The binder covered a surface of helices and loops on a cysteine-rich VLP domain-containing protein from Eubacteriales. The helices presented a mix of aliphatic and polar side chains, while the loops offered phenylalanines, methionine and a stretch of accessible backbone.

Target sequence: MNVCKRCLLSRMSAEAFQNIKENIELIPDEKKADEALYKKRLEICTECDCLINGMCSKCGCFVEMRAAFAVSRCPHENKLW

Starting antibody Fv: VH: QVQLVQSGAEVKKPGASVKVSCKASGYEFTLANMHWVRQAPGQGLEWMGYIGPAKGETKYHQNFKDRVTMTRDTSISTAYMELSRLRSDDTAVYYCARQSMLHFYFQILDYWGQGTTVTVSS VL: DIVMSQSPSSLSASVGDRVTITCKSSQSLLYSQYQRNGLAWYQQKPGKSPKLLIYWASILHSGVPDRFSGSGSGTDFTLTISSLQPEDFATYYCQQYYDGVTFGQGTKLEIK

Computed backbone of the complex, before any changes:
């Protein structure tokens, strides 16, 4: 299928994202990014050329999962978040 | 840091069962499937199955489905693999291996236990 | 099961050499929706557990030296060590994760 640049998984597949959403709920509250931080991180990712088909090209991971951990940092060398 | 620490070596007779433990630390235990992989002496790696620790769901390779049981105790972050009706060709090192949390859905095994030697002899 | 075939079964090489190891799957490992191949490489030294080197066919796991690289798509994959170091003598396994999990039979890399 076609490459979707700067696309979150949630925009491409609601089914695939539902399982990620369920796993985010399992993150202990004290280790989970709060809603404002999470949204800010995802806004940054949707402006990044490394985001392709919901995955960051630097780590090959779904950004919607990585961004949900409060202590996570952007895998880009420039540390965009 | 992520660590998987397995129980000690076991010597068993044919027909017995063995239960190997794998204690996880350094990450949120319920967020990652735990796989079991064995390696007979001088041989390659053979996947046995996994357990999803949050709900306890399992998937077993066809070769083991009749004899293997995988369980976990989330209160102590420990996964277990029990293999029954042991035969001499079950002699192997048994590894636990964590599925990457960040690559959810995909069986990328990013951290491995030290292995548990199980010897089956009469 | 998807069959994973590695070649060669063993090889001898000297420090500084460029080494390639191939892995062939019995069916395509391409996830078309992600444009990525469900293939990983592991290193195992004698008496030790395997260590993840590469996943998605070409992405280095954290802490893996950049002399390691992976390439390939579909059914044909290679692991390359650009300048062999003494600590690289080990057995290497490919693994598919497209449909279940299967490992290649291993390639033993020995010091010449």
């Amino acid at each position: 299928m076609n490459v979707c640049k700067r696309c979150l998984l949630s925009r491409m597949s609601a089914e695939a994202f539902q399982n990620i959403k369920e796993n985010i709920e399992l993150i202990p509250d004290e280790k989970k990014a709060d809603e404002a931080l999470y949204k800010k991180r995802l806004e940054i990712c949707t402006e990044c050329d490394c985001l392709i088909n919901g995955m960051c090209s630097k780590c090959g991971c779904f950004v919607e999962m990585r961004a949900a951990f409060a202590v996570s940092r952007c895998p880009h060398e420039n540390k965009l978040w | 840091q992520v660590q998987l620490v397995q129980s000690g070596a076991e010597v068993k007779k044919p027909g017995a069962s063995v239960k190997v433990s794998c204690k996880a630390s350094g990450y949120e235990f319920t967020l990652a499937n735990m796989h079991w992989v064995r390696q007979a002496p001088g041989q390659g790696l053979e996947w046995m199955g996994y357990i999803g620790p949050a709900k306890g769901e399992t998937k077993y390779h066809q070769n083991f489905k009749d004899r293997v049981t995988m369980t976990r105790d989330t209160s102590i972050s420990t996964a277990y693999m029990e293999l029954s009706r042991l035969r001499s060709d079950d002699t192997a090192v048994y590894y636990c291996a964590r599925q990457s949390m960040l690559h959810f859905y995909f069986q990328i095994l990013d951290y491995w236990g030290q292995g548990t030697t199980v010897t089956v002899s009469s | 099961d998807i069959v994973m075939s590695q070649s060669p079964s063993s090889l001898s090489a000297s420090v500084g050499d460029r080494v390639t190891i191939t892995c062939k799957s019995s069916q395509s490992l391409l996830y078309s929706q992600y444009q990525r191949n469900g293939l990983a490489w592991y290193q195992q030294k004698p008496g030790k557990s395997p260590k993840l080197l590469i996943y998605w066919a070409s992405i280095l796991h954290s802490g893996v030296p950049d002399r390691f690289s992976g390439s390939g798509s579909g059914t044909d994959f290679t692991l390359t060590i650009s300048s062999l170091q003494p600590e690289d003598f080990a057995t290497y396994y490919c693994q598919q994760y497209y449909d279940g999990v299967t490992f290649g039979q291993g390639t033993k890399l020995e010091i010449k």

Binder residues carry the prefix H: for the heavy chain or L: for the light chain, and target residues have no prefix. Numbering is sequential along each chain rather than by an antibody scheme. All structures and effects on binding were computational predictions, not laboratory measurements. Each trial was made on, and compared with, the best design so far, called the template.

## Trial 1: Two tyrosines

H:Y105->F and L:Y34->F each removed a hydroxyl. H:Y105, in CDR-H3, had hydrogen-bonded to N19 and the A16 backbone and rested against N19 and F62. L:Y34, in CDR-L1, had contacted M55 and F62.

When both replacements were applied, predicted binding stayed about level, and the template was kept. H:F105 lost the hydrogen bonds but met L9, N19 and F62, while L:F34 kept its partners and added N53. Neither hydroxyl seemed essential.

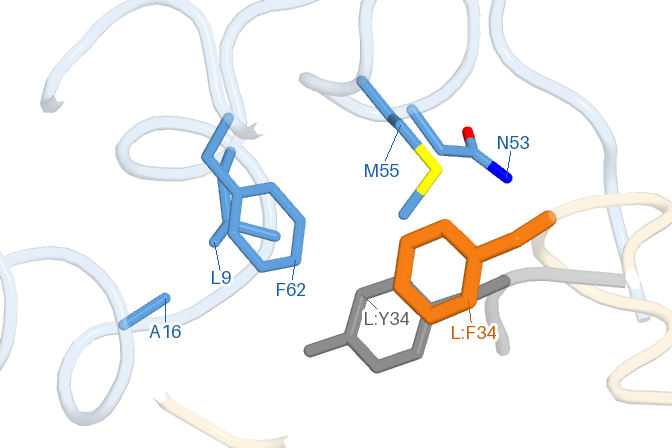
L:Y34->F is shown with the old side chain in gray, the new in orange, and target residues including N53, M55 and F62 in blue. In every panel, a dashed line is a polar contact in that particular model; the description keeps to bonds found in a majority of the models.

## Trial 2: Aliphatic side chains in CDR-L1

L:Y34->I removed the ring lying on M55 and F62. L:R36->M replaced an arginine that only grazed M55, C56, S57 and G60.

This pair was predicted to bind more loosely and was discarded. L:I34 held M55 but lost F62, while L:M36 met G60 and L:I59 met C59. The missing ring was a plausible cause, although neither replacement was isolated in this trial.

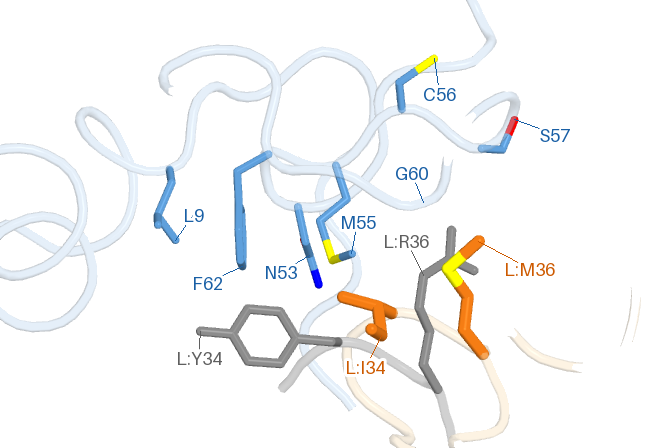
L:Y34->I and L:R36->M are shown near M55, S57, G60 and F62.

## Trial 3: The H:Y105 hydroxyl alone

H:Y105->F, now by itself, removed the hydroxyl of the tyrosine bonded to A16 and N19.

Under this replacement, modelled binding was essentially unaffected, and the template stood. The phenylalanine made no lasting contact, which suggested that the tyrosine's interactions brought little net benefit.

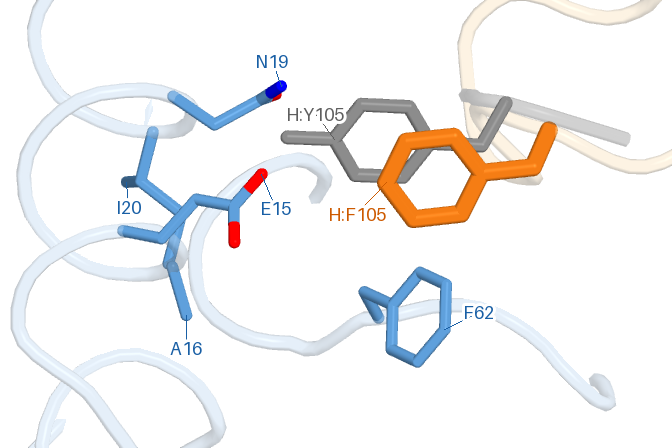
H:Y105->F is shown beside A16, N19 and F62.

## Trial 4: Arginine and leucine in CDR-L1

L:S32->R enlarged a serine that brushed M1, and L:Y34->L replaced the ring over M55 and F62.

With these replacements present, predicted binding appeared diminished, and both were dropped. L:R32 found no steady partner, L:L34 retained only M55, and H:F104 lost I20. Both aliphatic replacements of L:Y34 had now lost F62, whereas phenylalanine had kept it. This pointed to a need for a ring, though each had come with another change.

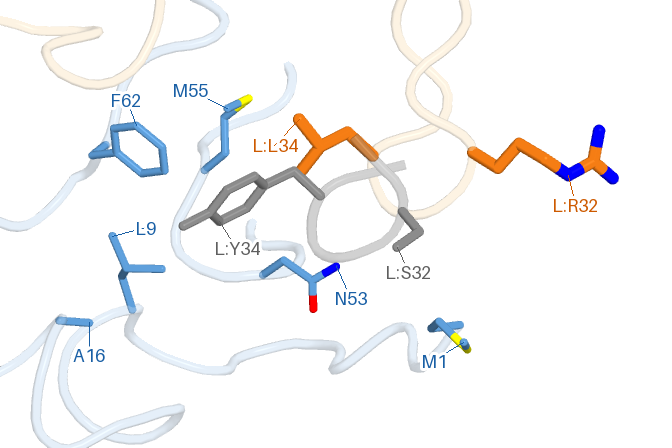
L:Y34->L and L:S32->R are shown with M1, M55 and F62.

## Trial 5: A hydroxyl in CDR-H2

H:A54->S added a hydroxyl to an alanine resting on L26.

Assessed against the target, the variant showed no clear change in computed affinity and was not adopted. Serine only skimmed L26, so this small contact probably mattered little.

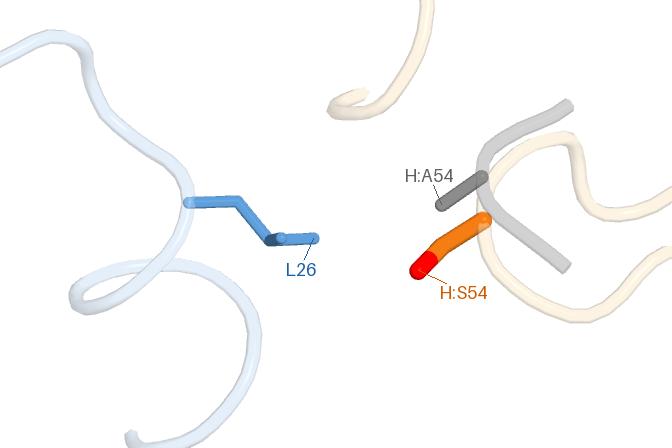
H:A54->S is shown next to L26.

## Trial 6: Leucine and glutamate in the heavy chain

H:T30->L altered a CDR-H1 residue at the fringe of L26. H:Y105->E put an acid in place of the tyrosine contacting A16, N19 and F62.

When the pair was applied, predicted binding went up, and this design became the template. H:L30 still only grazed L26, while H:E105 kept just a hydrogen bond to N19. A carboxylate is a good acceptor for an asparagine amide, but the contacts did not explain the gain or reveal which replacement produced it.

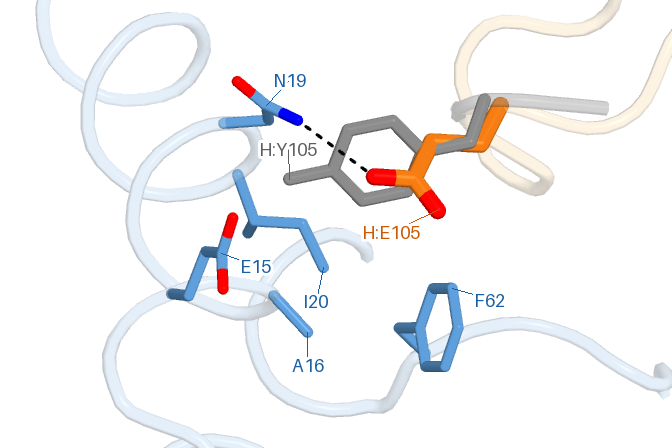
H:Y105->E is shown with A16, N19 and F62.

## Trial 7: Tryptophan in CDR-L2

L:I59->W enlarged a residue lying lightly against the loop from S57 to G60.

This binder was predicted to hold the target more loosely and was set aside. Tryptophan bonded to the S57 backbone and pressed on S57, C59 and G60. H:L102 gained C61, F62 and M65 but left F69, H:H103 lost its bond to C59, and H:F104 lost N19. The bulky ring may have won local contacts at the expense of the fit of CDR-H3.

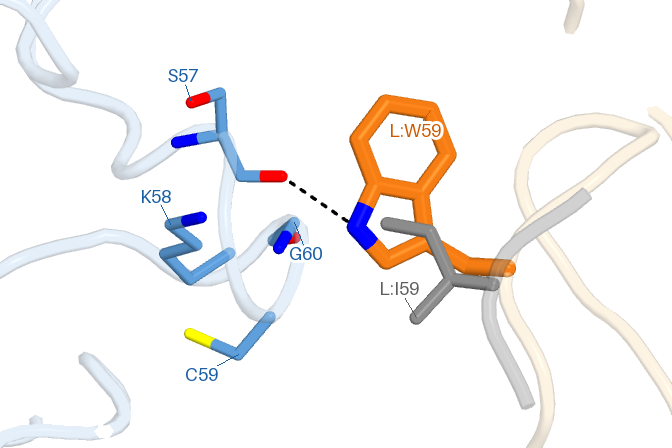
L:I59->W is shown against S57, K58, C59 and G60.

## Trial 8: The CDR-H1 methionine

H:M34->I changed a residue with no stable target contact.

Under this replacement, expected binding was about the same, so the template remained. Isoleucine also stayed clear of the target, which probably explained the indifference.

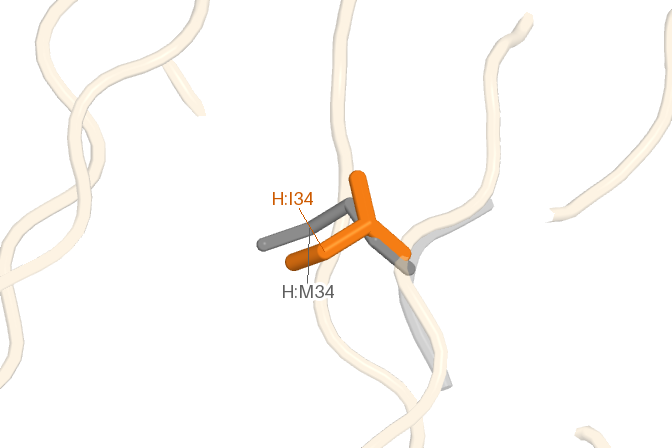
H:M34->I is shown with no target residue near enough to draw.

## Trial 9: Proline and glutamate

H:F104->P replaced a CDR-H3 ring lying on N19 and I20. L:Q33->E changed a CDR-L1 residue whose backbone bonded to N53.

In their presence, modelled binding appeared enhanced, and both entered the template. H:P104 nestled against I20, N23 and M65, while L:E33 only brushed M1, M12 and N53. H:A54 settled against L26, and H:E105 against N19. Proline restricts the backbone and may have shaped the loop to fit the helices, but its share of the gain was not isolated.

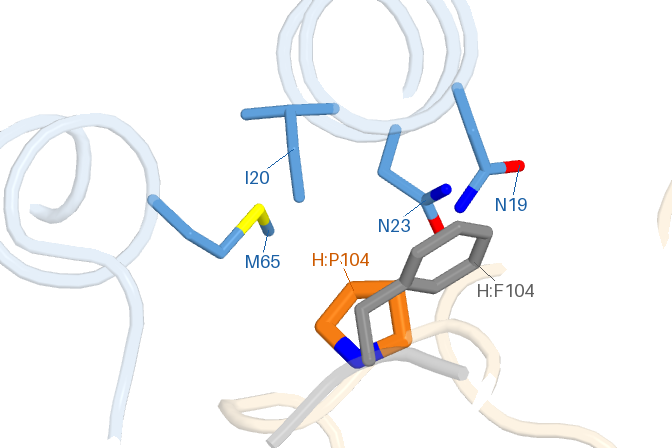
H:F104->P is shown among N19, I20, N23 and M65.

## Trial 10: Phenylalanine and lysine

H:A54->F enlarged the residue on L26, and L:R36->K exchanged an arginine that by now rested on M55.

The variant's computed affinity was roughly unchanged, and neither replacement was kept. H:F54 stayed on L26, and L:K36 lay against S57 and bonded to its backbone. New packing arose elsewhere, but H:E28 lost a salt bridge to K31, so gains and losses may have cancelled.

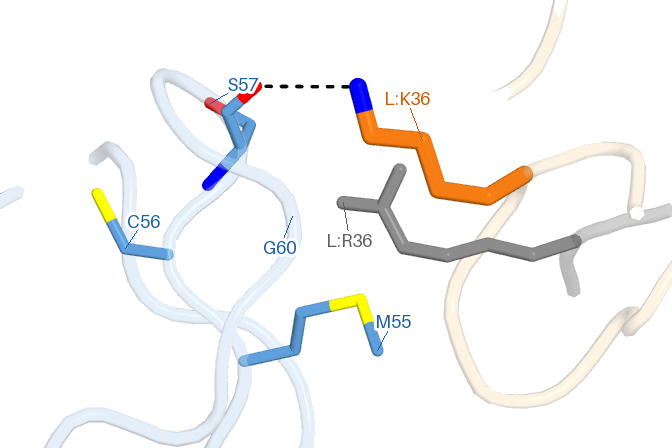
L:R36->K is shown near M55, C56, S57 and G60.

## Trial 11: Larger polar side chains

H:L31->Y replaced the CDR-H1 leucine touching L26, I27 and F69. H:P104->Q replaced the proline against I20, N23 and M65.

When both were applied, predicted binding fell sharply, and the template was retained. H:Y31 kept the leucine's partners, and H:Q104 traded N23 for F62, but H:E28 left P28 and H:A54 left L26. Crowding by tyrosine, a looser CDR-H3, or both could have been responsible.

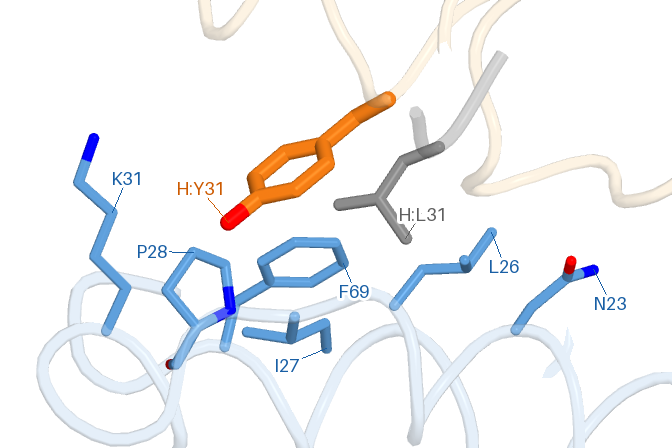
H:L31->Y is shown with L26, I27, P28 and F69.

## Trial 12: A hydroxyl in CDR-H1

H:A32->S modified an alanine without a steady target partner.

This binder was expected to hold the target much as the template did, and was not carried forward. Serine likewise made no lasting contact, and a new one between H:L31 and N23 apparently added little.

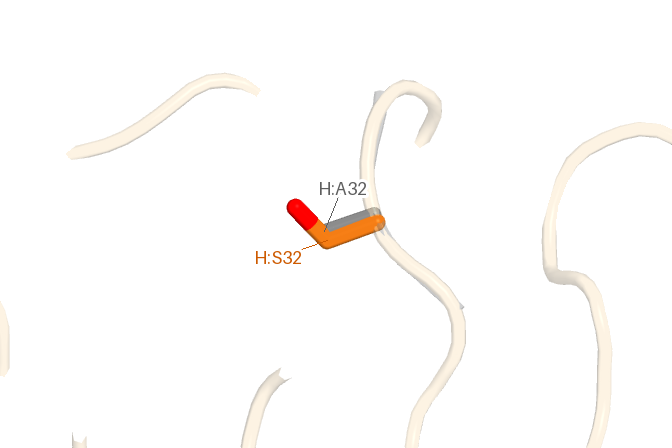
H:A32->S is shown without target residues, none being close enough.

## Trial 13: Two added aromatics

H:M101->W replaced a CDR-H3 methionine on F69, and L:S58->Y replaced a CDR-L2 serine with no steady contact.

Under these replacements, computed binding was worse, and both were rejected. H:W101 reached M65 and F69, L:Y58 remained unengaged, and L:I59 met C59. H:L102 lost F69, so tryptophan may have displaced a useful neighbor, although an effect of the tyrosine was not excluded.

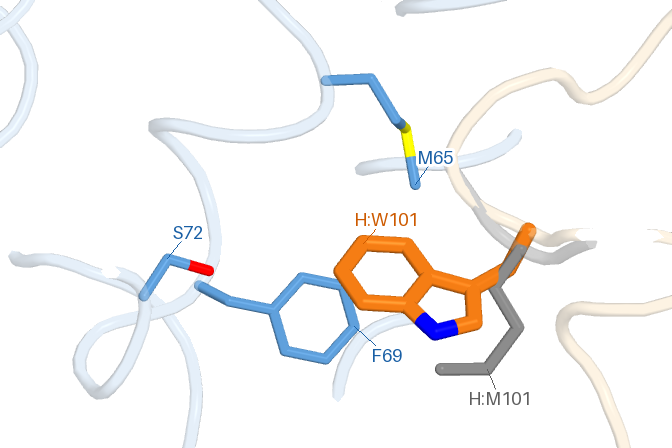
H:M101->W is shown beside M65, F69 and S72.

## Trial 14: An isomer and a hydroxyl

H:L30->I changed the leucine grazing L26. H:F106->Y added a hydroxyl to the CDR-H3 ring on M55 and F62.

With both present, predicted binding appeared weaker, and the template stood. H:I30 stayed marginal, while H:Y106 kept F62 but lost M55. Despite new packing elsewhere, the hydrogen bonds from H:H103 to C59 and from H:E105 to N19 disappeared. A hydroxyl ill suited to this nonpolar patch was the likelier cause, but it was not tested alone.

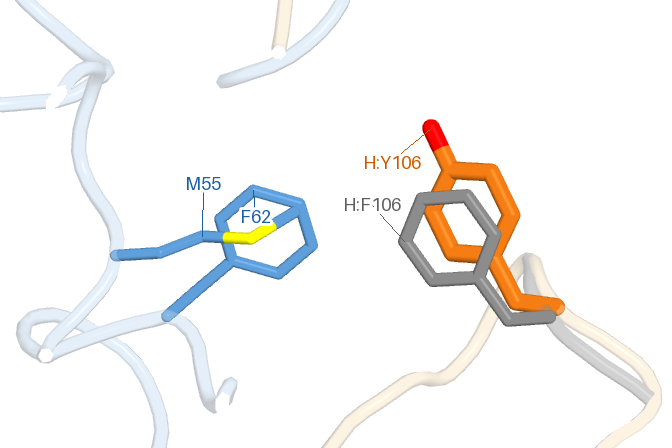
H:F106->Y is shown with M55 and F62.

## Trial 15: L:R36 alone

L:R36->M replaced the arginine on M55 with an uncharged, flexible side chain.

Assessed against the target, the variant gained predicted affinity and became the template. Methionine covered M55 and S57. H:E105 gained F62, L:Y34 gained N53 and L:I59 gained C59, although L:Y55 lost its bond to the C59 backbone. The site seemed to prefer a nonpolar chain to a positive charge. The same replacement had been part of trial 2, where L:Y34->I or the earlier template may have masked its benefit.

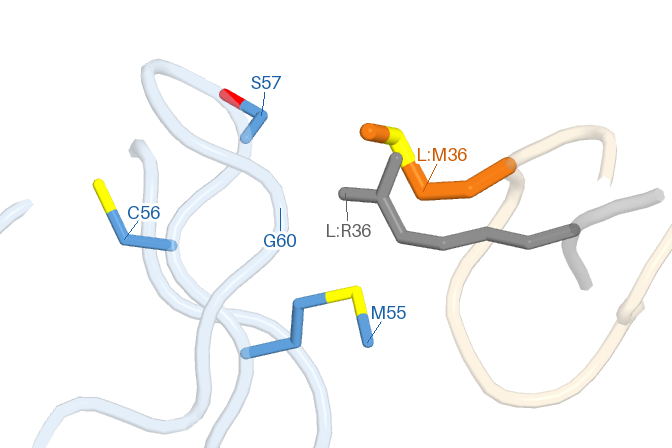
L:R36->M is shown against M55, C56, S57 and G60.

## Trial 16: A framework tyrosine

L:Y55->T shortened a framework residue that now only brushed C59.

When it was applied, modelled binding stayed about flat, and the template was unchanged. Threonine had no stable contact, while H:M101 picked up F69. The tyrosine appeared dispensable in this design.

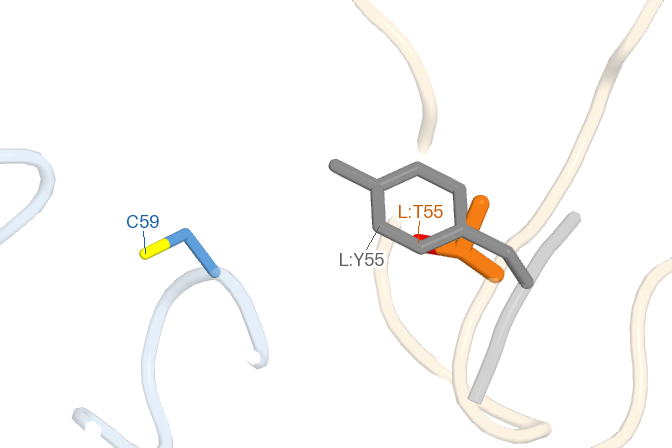
L:Y55->T is shown near C59.

## Trial 17: Two smaller residues

H:P104->G removed the proline on I20, N23 and M65. L:W56->L replaced a CDR-L2 tryptophan that covered M55 and G60 and bonded to the G60 backbone.

This pair was predicted to bind less tightly and was discarded. H:G104 merely skimmed F62, and L:L56 kept only its packing with G60. Contacts shifted across the heavy chain, and H:H103 lost its bond to G60. Greater loop flexibility and loss of the indole ring were both plausible causes.

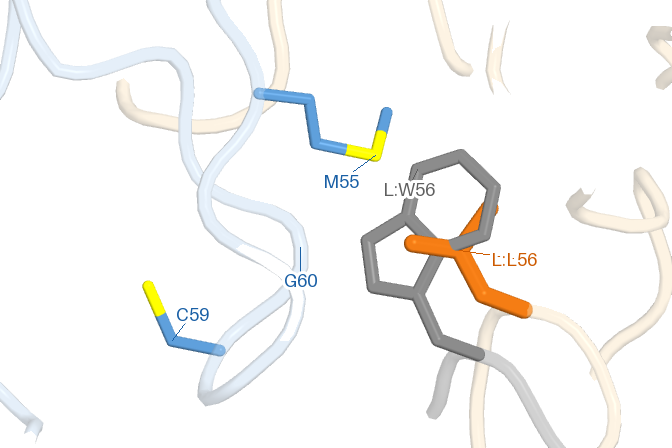
L:W56->L is shown with M55, C59 and G60.

## Trial 18: Two methionines

H:L102->M replaced the CDR-H3 leucine on R66 and F69, and L:Y55->M replaced the tyrosine at the edge of C59.

Under these replacements, predicted binding was largely unaffected, and neither was adopted. Each methionine reproduced its predecessor's contacts, suggesting that both sites tolerated a flexible nonpolar chain.

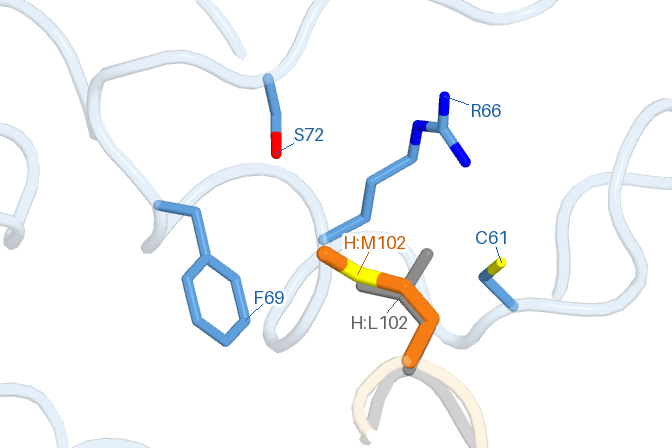
H:L102->M is shown among C61, R66, F69 and S72.

## What the target wanted

The best design was the template from trial 15, carrying H:T30->L, H:F104->P, H:Y105->E, L:Q33->E and L:R36->M. It was predicted to bind far better than the starting Fv, and its interface was modelled with confidence.

Final design: VH: QVQLVQSGAEVKKPGASVKVSCKASGYEFLLANMHWVRQAPGQGLEWMGYIGPAKGETKYHQNFKDRVTMTRDTSISTAYMELSRLRSDDTAVYYCARQSMLHPEFQILDYWGQGTTVTVSS VL: DIVMSQSPSSLSASVGDRVTITCKSSQSLLYSEYQMNGLAWYQQKPGKSPKLLIYWASILHSGVPDRFSGSGSGTDFTLTISSLQPEDFATYYCQQYYDGVTFGQGTKLEIK

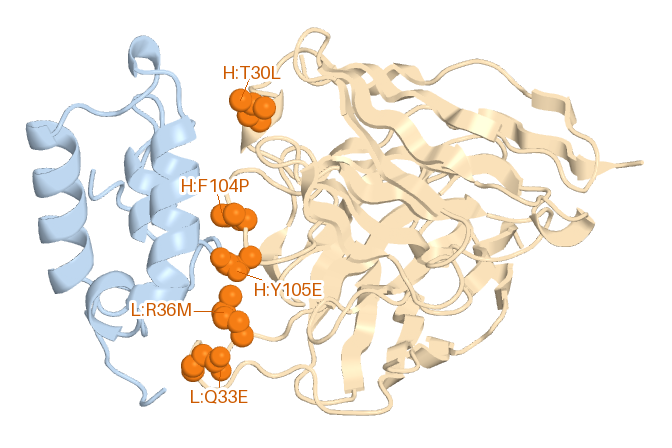
The final complex is shown with the target in pale blue, the binder in pale orange, and side chains differing from the start as orange spheres.

The predictions favored an aromatic cluster around M55 and F62, made up of H:F106, a ring at L:34, and L:W56 over M55 and G60. Beside it, methionine at L:36 was preferred to arginine, the only gain traced to a single replacement. The target's loop backbone took hydrogen bonds from side chains, with H:H103 serving C59 and G60, and L:W56 serving G60.

Toward the helices, the favored design placed medium-sized nonpolar residues: leucine at H:31 against L26, I27 and F69, and leucine at H:102 against R66 and F69, where methionine also served. Proline at H:104 fitted against I20, N23 and M65, and glutamate at H:105 bonded to N19, though each had arrived with a second replacement. Salt bridges from H:E28 to K31 and from H:K55 to E22 were also present but were never tested directly. H:32, H:34, H:54 and L:55 tolerated the replacements tried.

The predictions disfavored tryptophan at L:59. They also disfavored paired changes that enlarged H:L31 or H:M101, added a hydroxyl to H:F106, removed H:P104, or made L:34 or L:56 aliphatic. Extra local contacts did not reliably improve predicted binding, and the fit of CDR-H3 and the aromatic cluster appeared to matter more.